# Minibinder variants against Tpen_0471

The target is the DNA-binding protein Tpen_0471 from Thermofilum pendens.

Target sequence: MSYDEGGEELEEIKRRKLLEYQRALEAEKAKEEQKAREEAMRQEILRRILTPEARARLSNLKLVKPELVEALEIQLIQLAESRSVRVPIDDETLKQILARLYEAQRAREVKFRVSF

Starting binder sequence: SEPIEAALKKNAKQLAALVKKLAAVKKAYDAVEDKDDPEGKKLKKQLKSLIGQIIVVGGVILWLLKNGGINDEELEKWADEEIDKAFDLMATL

Predicted starting complex, target first:
């Protein structure tokens, strides 16, 4: 027993590191679950404030431009809450907003090409 | 109308704050030696998020001006410029 004291200290170090690893995995899982709940809540709100066509357009665009669509989802909810837009937001209105986002870039691309 | 004008003021304040934050994050990103580092990747993700927010808030300002029939050439020009700059920055990432 006493001559095996070094082995017990090593096993305690191993046990402590295992517990730390398990806590890190649990914390990561909890973080992922919270993120999923927040996303589900956002999508539930969007289902109520967007027409099916507008939601489908955002879903398709999110595959290509996820950061832009996430920002747009948040701003659309704010517009609906402030009554600055008719609810439900239809696909025509969504396309008008998207057109404003891209008109500045299109104009710049035309100017660049013309200068060559 | 009152709601459209209030939304314009709110979005203009948001745009100004986002542009300021983007400049700070961009400076930090440029200072990273190895962009493939975890810090570099985190800052790049922040830049993409802020760029998306600027483009959207700017676009909402432009849409509100048109939809509300509000003639504010300075605000319109500023929103256009910030959207254009944000798209240019995204292209470099």
């Amino acid at each position: 027993m006493s001559y095996d004291e070094g082995g017990e200290e090593l096993e305690e170090i191993k046990r402590r590191k295992l517990l730390e690893y398990q806590r890190a995995l649990e914390a990561e899982k909890a973080k992922e679950e919270q993120k999923a709940r927040e996303e589900a809540m956002r999508q539930e709100i969007l289902r109520r404030i967007l027409t099916p066509e507008a939601r489908a357009r955002l879903s398709n665009l999110k595959l290509v431009k996820p950061e832009l669509v996430e920002a747009l989802e948040i701003q659309l909810i704010q517009l609906a809450e402030s009554r600055s837009v008719r609810v439900p937001i239809d696909d025509e209105t969504l396309k008008q907003i998207l057109a404003r986002l891209y008109e500045a870039q299109r104009a710049r691309e035309v100017k660049f090409r013309v200068s060559f | 109308s009152e709601p459209i004008e209030a939304a314009l003021k709110k979005n203009a304040k948001q745009l100004a704050a986002l542009v300021k934050k983007l400049a700070a994050v961009k400076k930090a990103y440029d200072a990273v030696e190895d962009k493939d580092d975890p810090e570099g990747k985190k800052l790049k993700k922040q830049l993409k998020s802020l760029i998306g927010q600027i483009i959207v808030v700017g676009g909402v300002i432009l849409w509100l001006l048109k939809n509300g029939g509000i003639n504010d050439e300075e605000l319109e020009k500023w929103a256009d410029e910030e959207i254009d700059k944000a798209f240019d920055l995204m292209a470099t990432l």

All structures and binding effects here are predictions from computer-modelled interfaces, not measurements.

## Helices 2 and 3 against the target's C-terminal helix

Round 1 makes K48H+G59I in helix 2 of the starting binder. Lys48 rests against the target's Glu67, while Gly59 only grazes the target's Arg100 and Leu101. The variant is predicted to gain affinity and becomes the parent, the design on which further mutations are made.

His48 makes little contact with Glu67, but Ile59 packs against the target's Ile97, Arg100 and Leu101. A hydrophobic side chain filling the space glycine leaves open is a plausible reason for the gain, although this round cannot separate the two mutations.

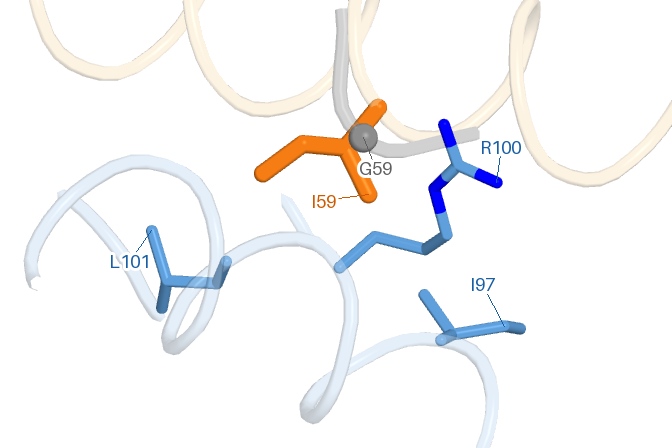
G59I beside the target's Ile97, Arg100 and Leu101, with the old residue in gray, the new side chain in orange and target residues in blue. Each close-up shows one of several predicted models, with close polar atoms joined by dashes; only those that persist from model to model count as bonds in the text.

Round 2 tries Q14T+D84W. Gln14, in binder helix 1, brushes the target's Gln75 and Gln78, and Asp84, in helix 3, forms a salt bridge with the target's Arg108. The pair likely makes the modelled binding neither tighter nor looser than the parent's, so it is not kept.

Thr14 has no lasting target contact, and Trp84 lies against the target's Ala107, Arg108 and Lys111. Packing by the broad indole ring may offset the lost charge pair.

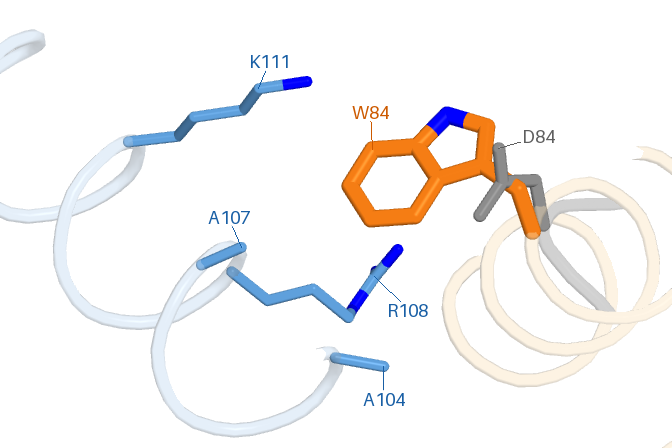
D84W with the target's Ala104, Ala107, Arg108 and Lys111.

Round 3 introduces L62K+W78F. The binder's Leu62 just reaches the target's Arg100, while Trp78, in binder helix 3, makes no consistent contact across the interface. Against the target, this variant is predicted to perform better than the parent, and both mutations are carried forward.

Lys62 packs against Arg100 despite their shared positive charge, and Phe78 stays out of contact. The binder's Asp80 and Asp84 both gain salt bridges to Arg100, and its Ile83 packs there too. These contacts may outweigh the repulsion, but neither mutation can be credited alone.

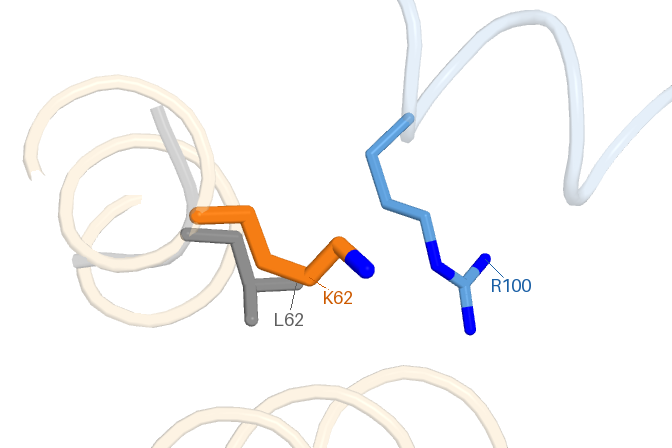
L62K next to the target's Arg100.

## Around the target's loop

Round 4 makes W63Y in binder helix 2, where Trp63 touches the target's loop residue Val85 and helical residues Gln96 and Ile97. With W63Y, the binder's predicted hold on the target is unchanged, and the parent keeps tryptophan.

Tyr63 retains Gln96 and Ile97 but no longer reaches Val85, while the binder's Ile59 picks up the target's Leu101. A smaller aromatic ring appears to be sufficient here.

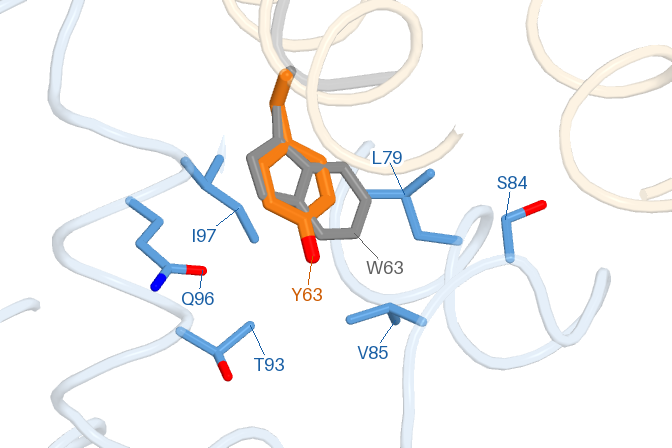
W63Y among the target's Val85, Thr93, Gln96 and Ile97.

Round 5 tests A7Y in binder helix 1. Ala7 has only slight contact with the target's Ser82 and Ser84. The variant is expected to keep the parent's affinity and is not adopted.

Tyr7 hydrogen-bonds to the target's Gln75 and Gln78 and packs against its Gln78, Leu79 and Ser82. Meanwhile, the binder loses hydrogen bonds from Pro3 and Gln14, along with packing by Leu64. The tyrosine seems to trade existing contacts for new ones without a net benefit.

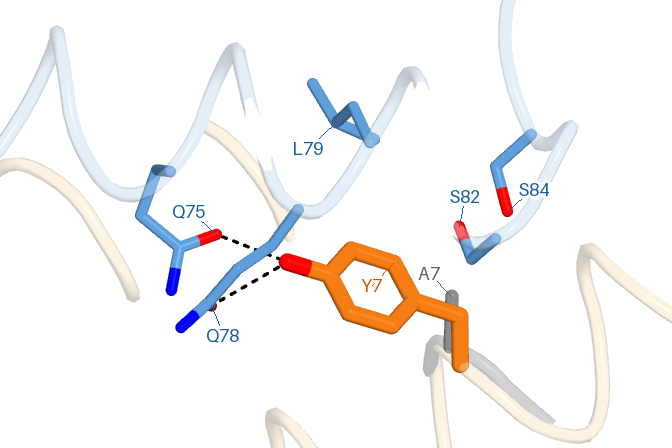
A7Y with the target's Gln75, Gln78, Leu79, Ser82 and Ser84.

Round 6 makes W63F, again replacing the binder tryptophan that contacts the target's Val85, Gln96 and Ile97. The prediction is for neither tighter nor looser binding, so the parent stands.

Like tyrosine, Phe63 keeps Gln96 and Ile97 and gives up Val85. This suggests that ring packing is enough, with no need for the indole nitrogen or a hydroxyl.

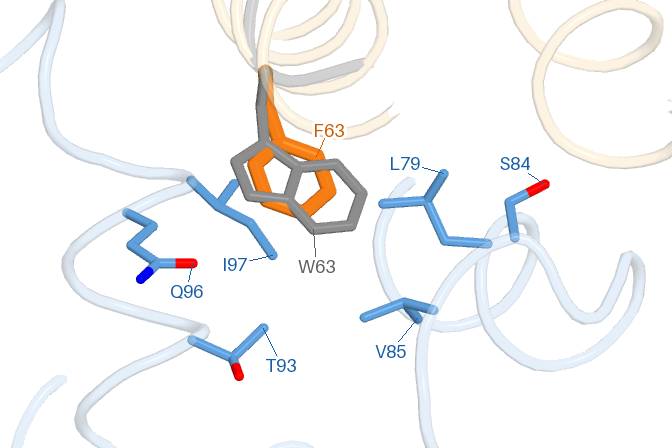
W63F among the target's Val85, Thr93, Gln96 and Ile97.

## The hydrophobic center

Round 7 combines I59V+F87T. In the parent, Ile59 sits against the target's Arg100, and Phe87, in helix 3, against the target's Leu101, Ala104 and Arg108. The variant is predicted to perform worse than the parent and is dropped.

Val59 touches Arg100 and Leu101, whereas Thr87 keeps only Arg108. The binder's Ile55 also loses the target's Leu68. Shrinking two side chains at once probably leaves less nonpolar surface buried, though the share due to each is unresolved.

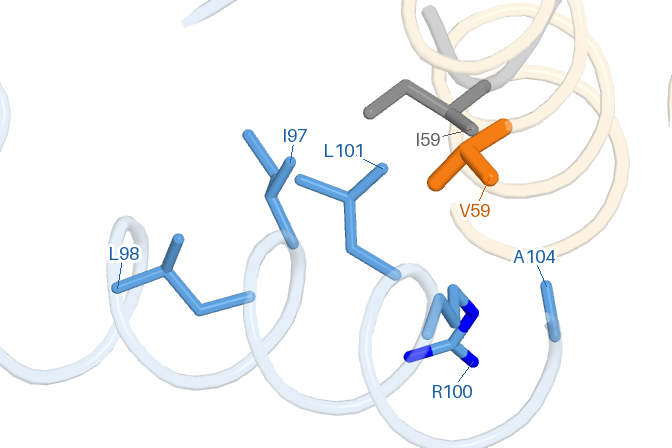
I59V with the target's Ile97, Leu98, Arg100, Leu101 and Ala104.

Round 8 makes V56A in binder helix 2. Val56 contacts the target's Leu68, Ala71, Leu72 and Gln75. With V56A, the binder's computed hold tightens slightly, and this variant becomes the parent.

Ala56 touches only Ala71 and Leu72, but the binder's His48, Gln53 and Ile59 now pack against the target's Glu67, Ala71 and Ile97, respectively. The smaller side chain may let helix 2 settle more snugly, and alanine also suits a helix better than valine does.

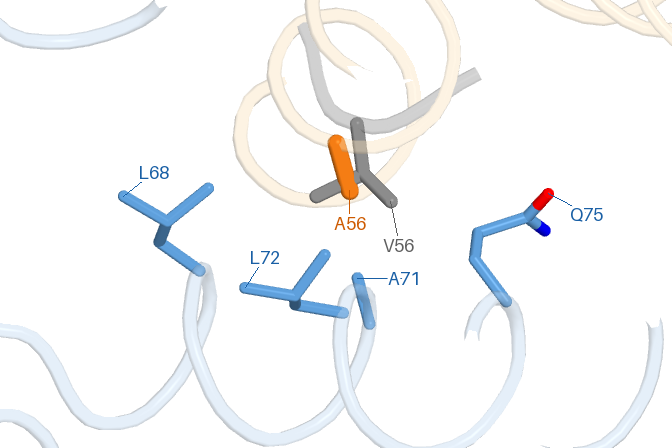
V56A facing the target's Leu68, Ala71, Leu72 and Gln75.

## The flanking helices and their helix 2 neighbors

Round 9 tries Q14S in binder helix 1, where Gln14 skims the target's Gln75 and Gln78. The variant keeps its predicted affinity and is not carried forward.

Ser14 makes no persistent contact with the target. As threonine was also tolerated in round 2, this position probably contributes little.

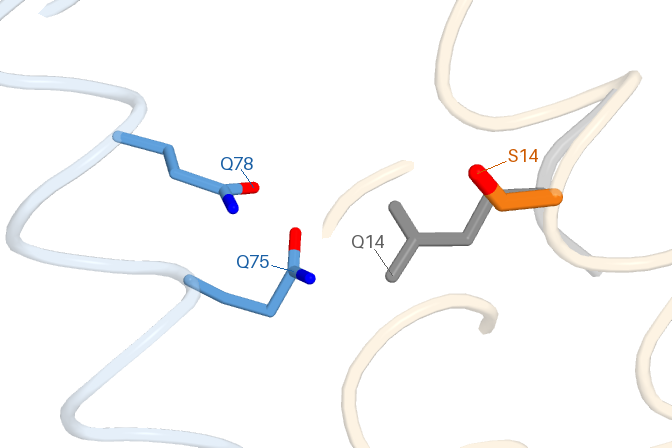
Q14S near the target's Gln75 and Gln78.

Round 10 pairs W63Y+F87T. The parent's Trp63 now contacts the target's Val85, Thr93, Gln96 and Ile97, with a hydrogen bond to Gln96. Its Phe87 lies against the target's Leu101, Gln105 and Arg108. In the model, the pair makes the binder neither tighter nor looser, and the parent is retained.

Tyr63 keeps Gln96 and Ile97, Thr87 keeps Arg108, and the binder's Asp80 gains a salt bridge to the target's Arg100. Tolerance of Thr87 here points toward Val59 as the liability in round 7, although the parent and partner mutation both differ.

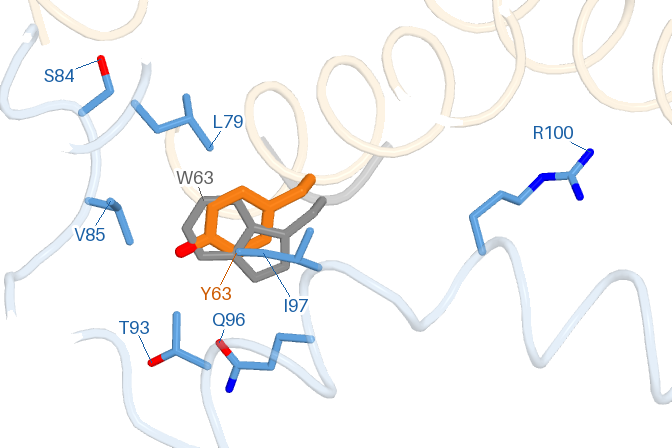
W63Y with the target's Val85, Thr93, Gln96, Ile97 and Arg100.

Round 11 makes S49R+I83F. The binder's Ser49 and Ile83 only lightly touch the target's Glu67 and Ala104, respectively. The variant is predicted to perform on par with the parent and is set aside.

Arg49 merely brushes the target's Glu67 and Glu70, forming no salt bridge despite the opposite charges. Phe83 packs against the target's Arg100 and Ala104, but the binder's Gln53, Val57 and Ile59 lose packing, which may cancel any benefit.

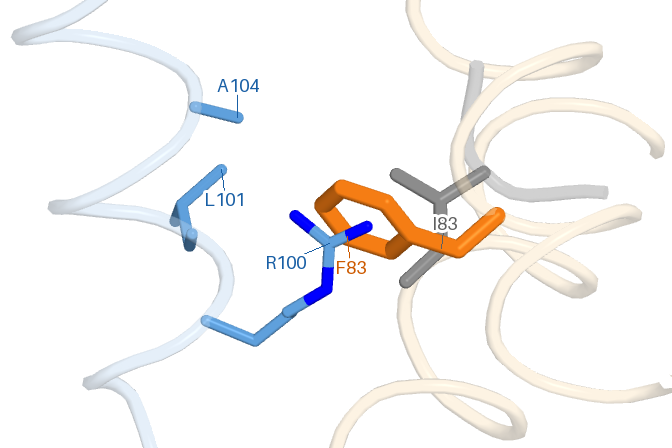
I83F beside the target's Arg100, Leu101 and Ala104.

Round 12 tests I59G+I83L. The binder's Ile59 nestles against the target's Ile97, Arg100 and Leu101, while its Ile83 grazes the target's Ala104. With these mutations, the predicted hold on the target loosens, and neither is kept.

Gly59 scarcely reaches Arg100 and Leu101. The binder's Leu83 and Ile55 take up contact with Leu101, but its Asp84 loses salt bridges to the target's Arg108 and Lys111. Together with rounds 1 and 7, this suggests that isoleucine's bulk matters at position 59, though that position is never mutated alone.

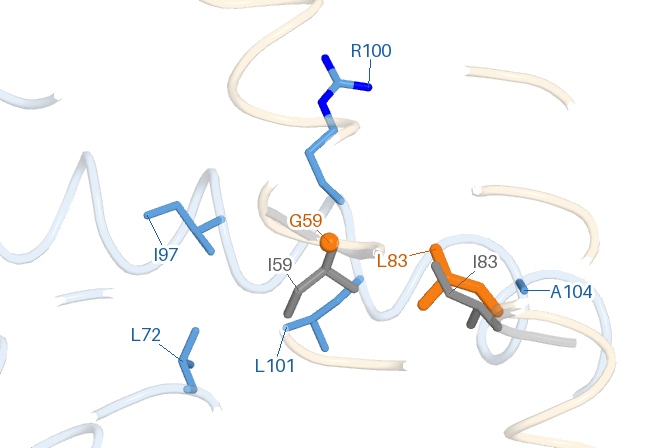
I59G+I83L with the target's Leu72, Ile97, Arg100, Leu101 and Ala104.

## The edge by the target's Leu79 and Ser84

Round 13 makes P3S+Q14S in binder helix 1. Pro3 hydrogen-bonds through its backbone to the target's Ser84, and Gln14 lightly contacts the target's Gln75 and Gln78. The variant is computed to keep its affinity, leaving the parent in place.

Ser3 preserves the backbone bond and adds a hydrogen bond to the backbone of the target's Arg83, while Ser14 has no stable partner. The added bond may be worth little because water can satisfy the same groups.

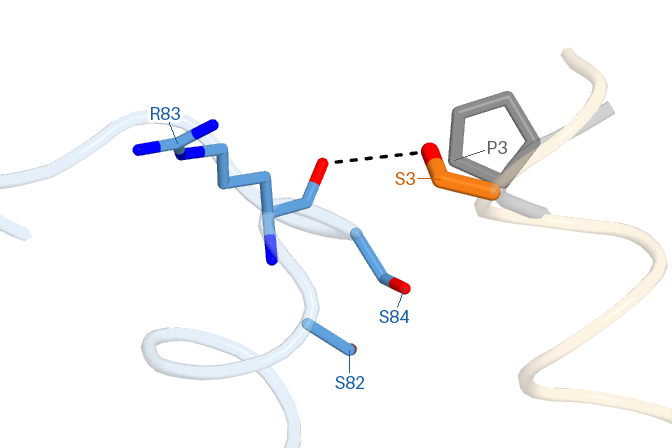
P3S next to the target's Ser82, Arg83 and Ser84.

Round 14 tries L64Q in binder helix 2, where Leu64 leans on the target's Leu79. The mutation likely leaves predicted binding neither tighter nor looser, and it is not adopted.

Gln64 still packs against Leu79, and the binder's Asn11 gains a hydrogen bond to the target's Gln75. Glutamine's methylene groups may supply enough nonpolar contact here.

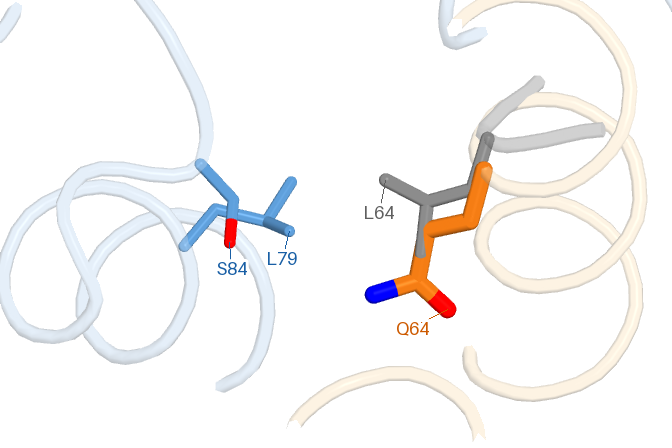
L64Q with the target's Leu79 and Ser84.

## The whole interface

The best design is the round 8 variant, which carries K48H+V56A+G59I+L62K+W78F and is predicted to bind far better than the start.

Final binder sequence: SEPIEAALKKNAKQLAALVKKLAAVKKAYDAVEDKDDPEGKKLKKQLHSLIGQIIAVGIVIKWLLKNGGINDEELEKFADEEIDKAFDLMATL

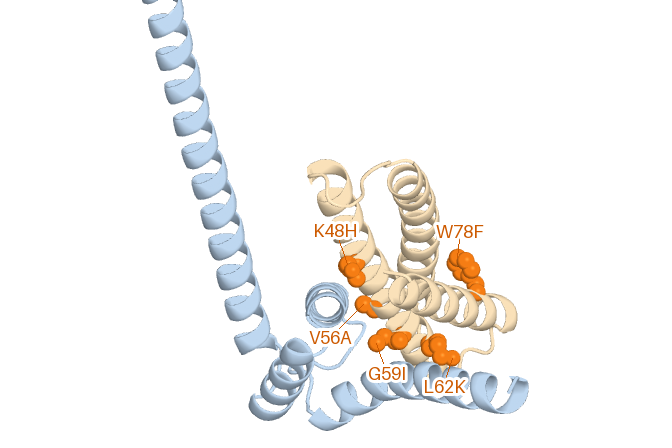
The final complex, with the target in pale blue, the binder in pale orange and the side chains that differ from the start as orange spheres.

The predictions favor an interface carried by binder helix 2. It combines a small alanine at position 56 against the target's Ala71 and Leu72, a bulky isoleucine at 59 against its Ile97, Arg100 and Leu101, and an aromatic ring at 63 over its Gln96 and Ile97. Tryptophan, tyrosine and phenylalanine serve about equally there. The binder's Ile55, Val57 and Val60 complete the nonpolar face, though they are not varied.

On helix 3, the favored design pairs acidic side chains at 84 and 88 with the target's Arg108, with Asp84 also reaching the target's Lys111. The binder's Phe87 adds packing, but both it and Asp84 can be replaced in some combinations without predicted cost.

The main thing to avoid is shrinking binder position 59, since both variants that do so lose predicted affinity. Extra hydrogen bonds from helix 1 and larger rings on helix 3 bring no predicted gain in the variants tried.